# Side chains and fit: a minibinder for an alpha-D-phosphohexomutase C-terminal domain-containing protein

The starting design is a 66-residue minibinder that lays its second and third helices against the strands and loops of its target, an alpha-D-phosphohexomutase C-terminal domain-containing protein. All structures here are computer models, and every binding outcome is predicted from them rather than measured.

Target sequence: MSAVIAPIDTRCRSGEINSRVAGIPSKLSQMEERYNDAQIDHLDGLTISYPDWWMNVRPSNTEPLLRLNVEGDTLALMEQHRDEALALIRS

Starting design: QMSARIEALMRFLRAHGYIDRYRSPNDLLVGYNRMMRAYRRGEVSPEVAERARALYRRVRAEADAQ

Computed backbone of the complex, before any changes:
Amino acid sequence: MSAVIAPIDTRCRSGEINSRVAGIPSKLSQMEERYNDAQIDHLDGLTISYPDWWMNVRPSNTEPLLRLNVEGDTLALMEQHRDEALALIRS
Amino acid sequence: QMSARIEALMRFLRAHGYIDRYRSPNDLLVGYNRMMRAYRRGEVSPEVAERARALYRRVRAEADAQ
Repeated sequence: MSAVIAPIDTRCRSGEINSRVAGIPSKLSQMEERYNDAQIDHLDGLTISYPDWWMNVRPSNTEPLLRLNVEGDTLALMEQHRDEALALIRS
Repeated sequence: QMSARIEALMRFLRAHGYIDRYRSPNDLLVGYNRMMRAYRRGEVSPEVAERARALYRRVRAEADAQ
């Protein structure tokens, strides 16, 4: 009974995670190259989408920061891709 | 107090079942992307998806003007 409810919640969201970066344009280009097999959208910063997860990376207007948001169909997908994205952002 | 642009997008996404309530701009980002994923799966018409995109663009234009 209890195992059915939580792990597949489509609300598995990271929340907003801020990271300091040396150069916003170059980091966004690196992310587009790394995820070049995704559906990419520039309406709101950089949105990278797959069938079972997506992320958005939005530059700060005032500071050398990138703001990451991730959602996955499962907690494991969200955490895996959040951590991979953060490693690239913070490299 | 919610701006007219934010309210329009929130009501649209809520009416189509992609968010329950608005608590922060993050809810709009999530709801919009849920709809776009549904569109790519063929579950949302091109007209509905374009309306959502137009509404989202207006919200972003307002936010970027600050």

On the binder's helix 2, Leu29, Val30 and Asn33 gather around target Trp54, while Asp27, Arg34 and Arg37 form salt bridges with target Arg13, Glu71 and Asp73, respectively. Helix 3 covers target Leu43 and the acidic Asp41 and Asp44. Each candidate is compared with the baseline, the best design up to that point.

## 1. D20E

Q: What follows from D20E, which lengthens an acidic side chain in a binder loop?

A: The candidate comes out ahead in the prediction and becomes the baseline. Neither Asp20 nor Glu20 holds a steady contact with the target in this comparison, so the contacts leave the gain unexplained.

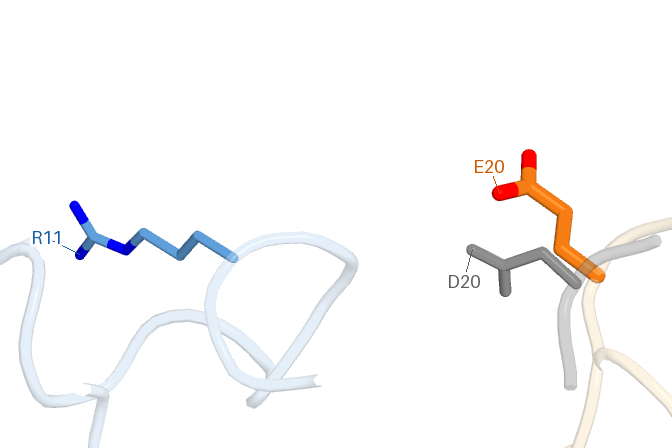
D20E near target Arg11, with the old side chain gray, the new one orange and target residues blue. Dashes in these pictures mark polar contacts in a single prediction; the text goes by what most predictions agree on, which may be fewer bonds.

## 2. D27T

Q: How does the binder fare with D27T in helix 2?

A: It comes out far behind in the prediction. Asp27 forms a salt bridge with target Arg13, whereas neutral Thr27 finds no lasting partner. The bridge from binder Arg53 to target Asp41 also disappears. A negative charge here probably helps, especially since binder Arg23 and Arg34 bring like charges close to that target arginine.

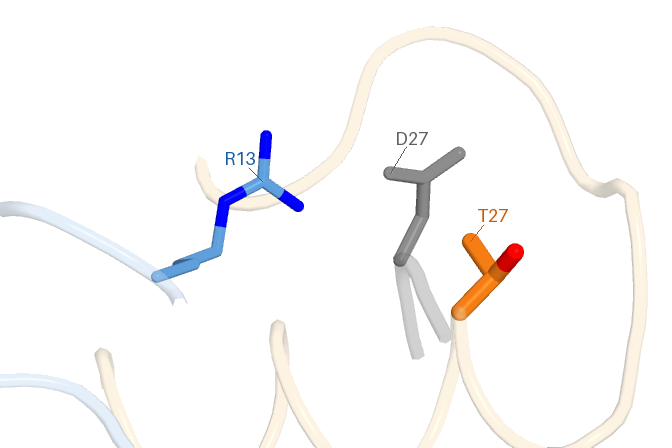
D27T beside target Arg13.

## 3. R60Q

Q: What does R60Q do in helix 3?

A: The prediction puts this candidate far behind. Arg60 lies against target Asp44 and Arg58, forming a salt bridge with the aspartate. With Gln60, the binder has no reliable placement. The attraction to Asp44 appears to matter more than any repulsion from Arg58.

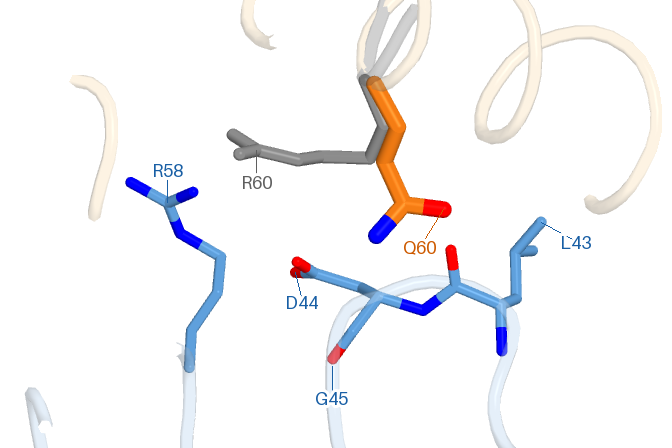
R60Q overlaid on the earlier design's pose, with target Leu43, Asp44 and Arg58.

## 4. V30S

Q: Where does V30S, a small polar substitution in helix 2, leave the design?

A: Far behind in the prediction. Val30 rests against target Arg13 and Trp54, but the serine version yields no dependable binding arrangement. Serine probably offers too little nonpolar surface to cover the tryptophan ring.

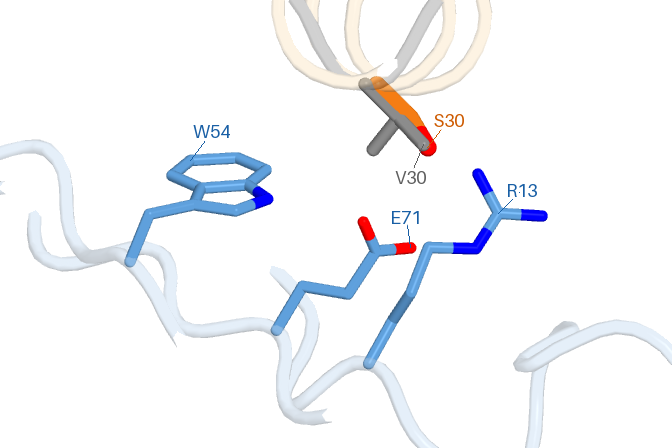
V30S superimposed on the earlier design's pose, with target Arg13, Trp54 and Glu71.

## 5. V30F

Q: What happens when V30F puts an aromatic ring at that position?

A: This candidate comes out ahead in the prediction, and Phe30 joins Glu20 in the baseline. The ring keeps valine's contacts with target Arg13 and Trp54 and extends to Asn69 and Glu71. Binder Asn26 also gains a hydrogen bond to target Glu16. The ring seems to fill space that valine leaves open.

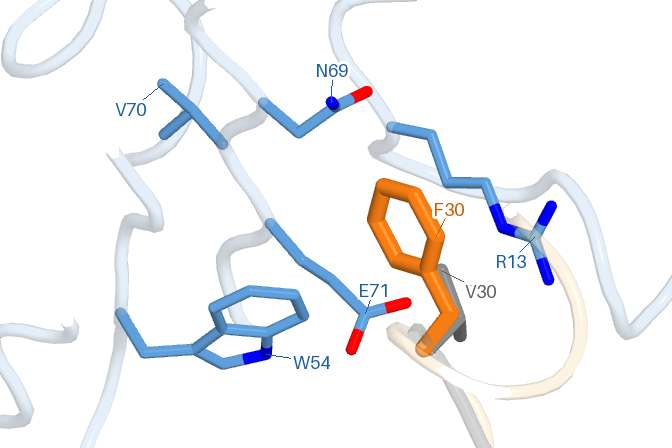
V30F among target Arg13, Trp54, Asn69 and Glu71.

## 6. Y56R

Q: How does Y56R in helix 3 compare with the baseline?

A: It falls far behind in the prediction. Tyr56 sits against target Leu43 and Asp44 and hydrogen-bonds to the latter. Arginine could in principle pair with that aspartate, yet the modelled complex becomes uncertain. Tyrosine's combination of a flat nonpolar face and a hydroxyl likely suits this spot better.

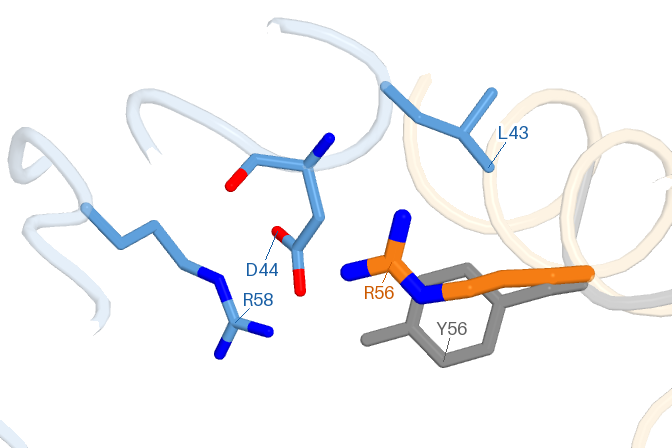
Y56R laid over the earlier design's pose, with target Leu43, Asp44 and Arg58.

## 7. F30D

Q: What is the effect of making binder position 30 acidic with F30D?

A: The candidate ends up far behind in the prediction. Phe30 spans target Arg13, Trp54, Asn69 and Glu71, while the aspartate version cannot be placed with confidence. Any attraction to Arg13 is probably outweighed by losing the ring and putting a negative charge near Glu71.

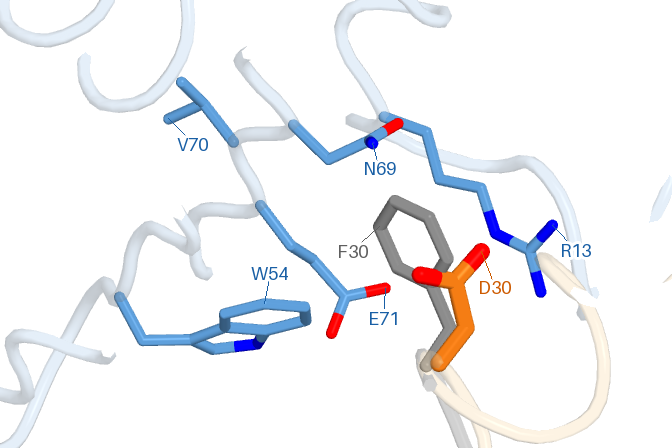
F30D overlaid on the earlier design's pose, with target Arg13, Trp54, Asn69 and Glu71.

## 8. R34K

Q: R34K exchanges one positive side chain for another in helix 2; what results?

A: In the prediction, it comes out far behind. Arg34 forms a salt bridge with target Glu71 and a hydrogen bond to the backbone of target Asp9. Lys34 leaves the binder's position in doubt. Charge alone seems insufficient, perhaps because arginine's broad guanidinium group can engage both partners at once.

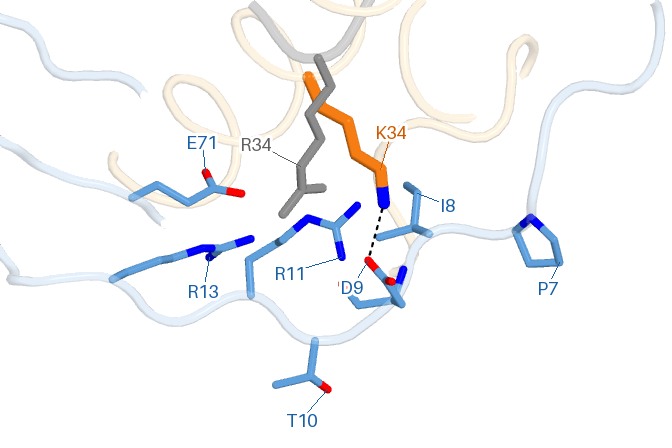
R34K with target Asp9, Arg13 and Glu71.

## 9. F30M

Q: How does F30M, with its flexible nonpolar side chain, perform?

A: It trails far behind in the prediction. Met30 retains target Arg13 and Trp54 but misses Asn69 and Glu71, and the binder shifts. Binder Asn26 loses its hydrogen bond to target Glu16, and binder Arg53 leaves target Asp41 and Leu43. A rigid ring may help hold both helices in place.

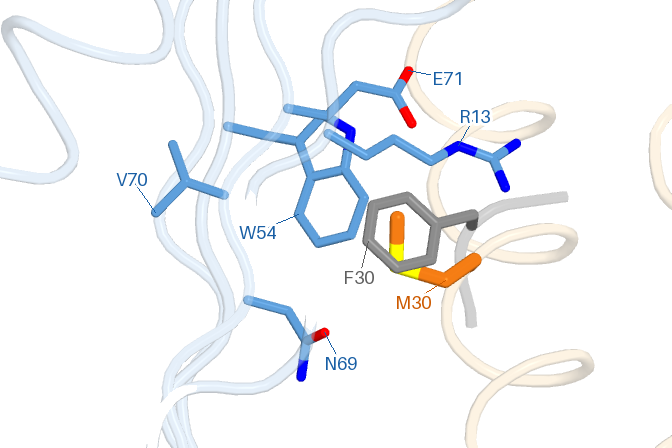
F30M among target Arg13, Trp54, Asn69 and Glu71.

## 10. F30G

Q: What comes of removing this binder side chain with F30G?

A: The prediction leaves the candidate far behind. Glycine has nothing to replace the ring's contacts around target Trp54, and no trustworthy arrangement emerges. Its backbone flexibility may also weaken helix 2.

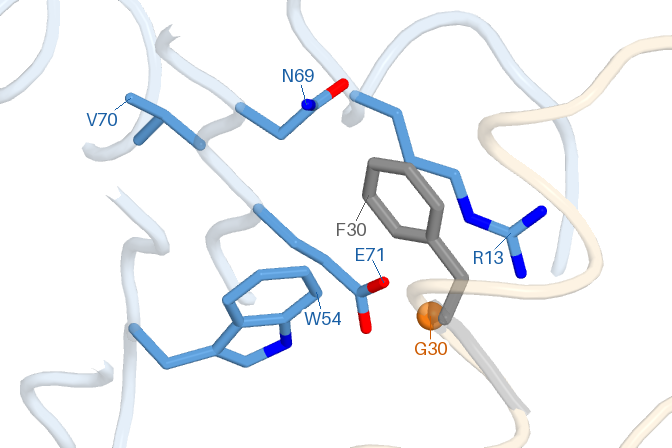
F30G with target Arg13, Trp54, Asn69 and Glu71.

## 11. F30Y

Q: What does adding a hydroxyl through F30Y do?

A: The candidate comes out ahead in the prediction, so the baseline now carries Glu20 and Tyr30. Tyrosine preserves the ring's contacts with target Arg13, Trp54, Asn69 and Glu71, and adds hydrogen bonds to target Asn69 and the Gly15 backbone. These plausibly outweigh the loss of the bond between binder Asn26 and target Glu16.

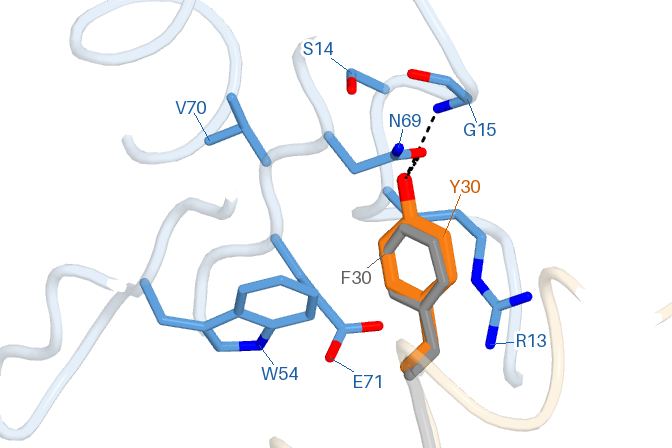
F30Y with target Arg13, Gly15, Trp54, Asn69 and Glu71.

## 12. Y30A

Q: How does the binder respond when Y30A introduces a small, helix-favoring residue?

A: It drops far behind in the prediction. Ala30 still touches target Arg13 and Trp54 but gives up Gly15, Asn69 and Glu71. Binder Asn26 gains hydrogen bonds to target Arg13 and Arg58, and binder Tyr32 meets target Leu43, apparently without compensating for the missing ring and hydroxyl.

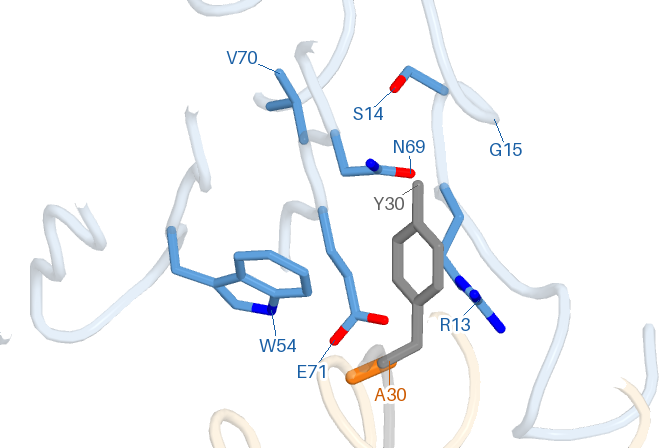
Y30A with target Arg13, Gly15, Trp54, Asn69 and Glu71.

## 13. D64H

Q: What about D64H, near the binder's C-terminus in helix 3?

A: This substitution comes out far behind in the prediction. Asp64 only grazes target Asn61, yet with histidine the binder has no convincing placement. So faint a contact does not account for so large a loss.

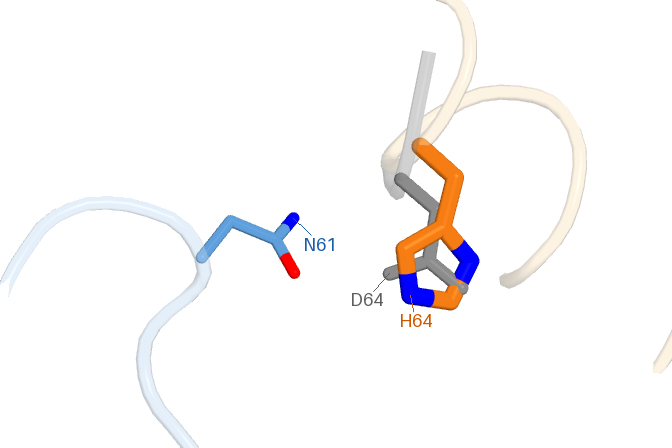
D64H superimposed on the earlier design's pose, beside target Asn61.

## 14. L29A

Q: What happens when L29A shortens a nonpolar side chain in helix 2?

A: The design lands far behind in the prediction. Leu29 nestles against target Trp54, Asn56 and Asn69, and with alanine the model of the complex is unreliable. Leucine's bulk is probably needed to cover this part of the strand surface.

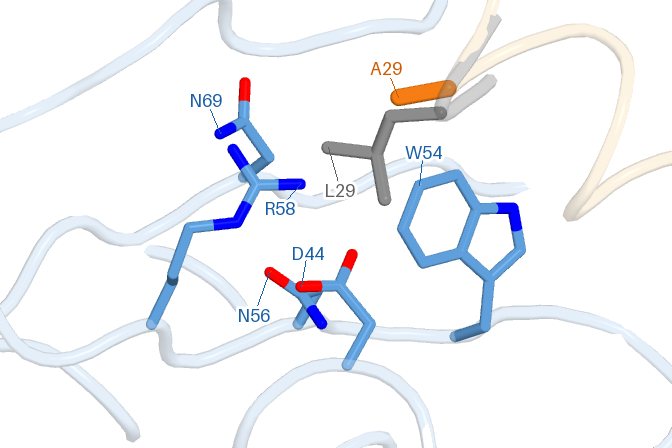
L29A laid over the earlier design's pose, with target Trp54, Asn56 and Asn69.

## 15. Y30L

Q: How does the binder do with Y30L, which trades the ring for a branched chain?

A: It comes out far behind in the prediction. Leu30 reaches only target Arg13 and Trp54 and cannot make tyrosine's hydrogen bonds. Nearby, binder Arg34 loses its bond to the target Asp9 backbone and its close fit against Glu71. Nonpolar bulk alone seems a poor replacement for tyrosine's shape and polar tip.

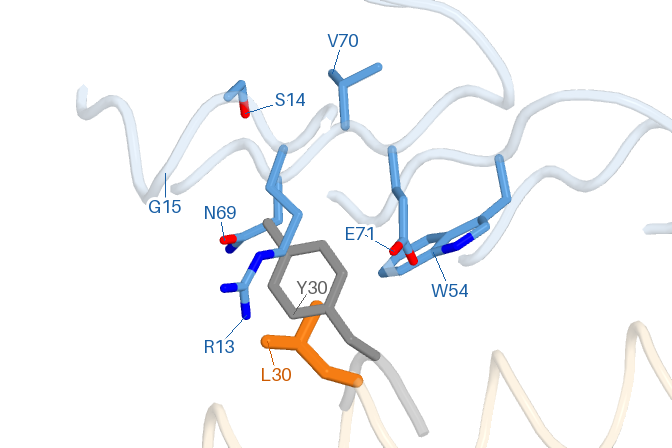
Y30L with target Arg13, Gly15, Trp54, Asn69 and Glu71.

## 16. E20R

Q: What follows when E20R reverses a charge in the binder's loop?

A: The candidate comes out about level in the prediction, and Glu20 stays. In the current baseline, Glu20 lies against the like-charged target Asp9, and Arg20 turns that encounter into a salt bridge. The better pairing brings no clear gain, perhaps because water screens charges at this loop.

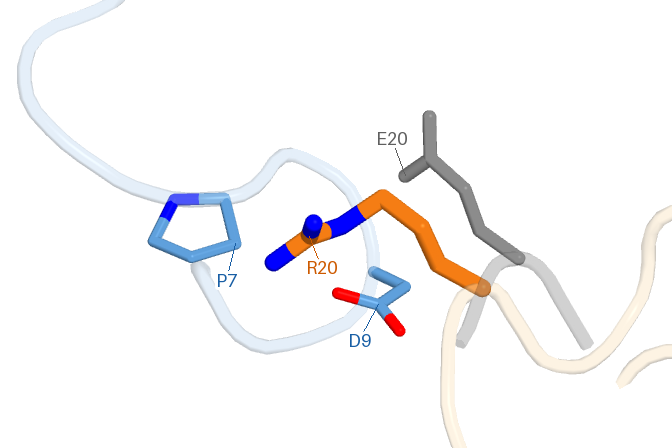
E20R beside target Pro7 and Asp9.

## 17. Y30I

Q: Where does Y30I, a beta-branched substitution in the binder, stand?

A: The prediction places it far behind. Ile30 keeps target Arg13 and Trp54 but loses Gly15, Asn69 and Glu71, and binder Leu29 slips off Trp54. New contacts elsewhere, including a salt bridge from binder Arg37 to target Glu71, do not appear to make up for tyrosine's reach.

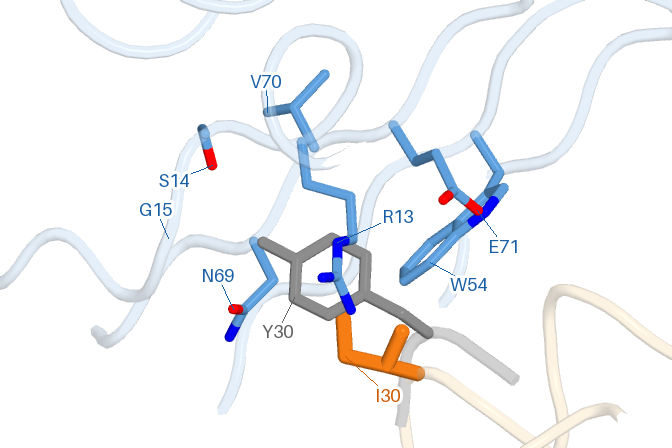
Y30I with target Arg13, Gly15, Trp54, Asn69 and Glu71.

## What this target wants from a binder

The best design carries D20E and V30Y. It comes out far ahead of the start in the prediction, with a confidently modelled interface.

Final design: QMSARIEALMRFLRAHGYIERYRSPNDLLYGYNRMMRAYRRGEVSPEVAERARALYRRVRAEADAQ

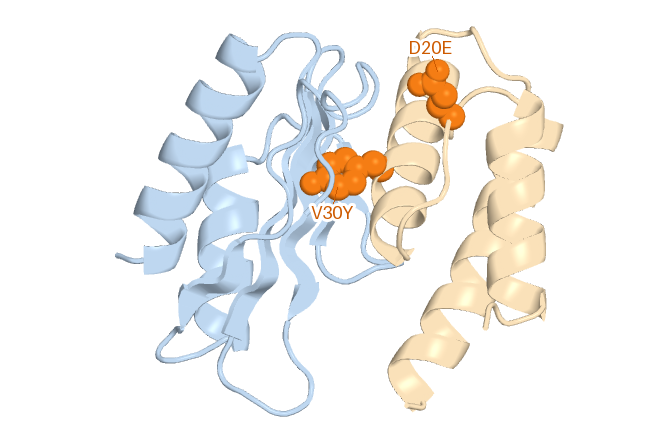
The final complex, with the target pale blue, the binder pale orange and the side chains that differ from the start as orange spheres.

The predictions favor a snug cover over target Trp54, built from leucine at binder position 29 and an aromatic ring at 30. Tyrosine does best there, reaching across to target Asn69 and Glu71 while hydrogen-bonding to Asn69 and the Gly15 backbone. On helix 3, they favor binder Tyr56 against target Leu43 and Asp44.

Around these positions, they favor specific charge pairs: binder Asp27 with target Arg13, binder Arg34 with target Glu71, and binder Arg60 with target Asp44. Binder Arg37 and Arg41 also pair with target Asp73, and binder Arg53 with target Asp41, though their individual worth is untested. Binder position 20 accepts glutamate or arginine about equally.

In the binder, the predictions argue against non-aromatic residues at 30, alanine at 29, neutral replacements at 27 or 60, lysine at 34, arginine at 56 and, for reasons the contacts do not reveal, histidine at 64.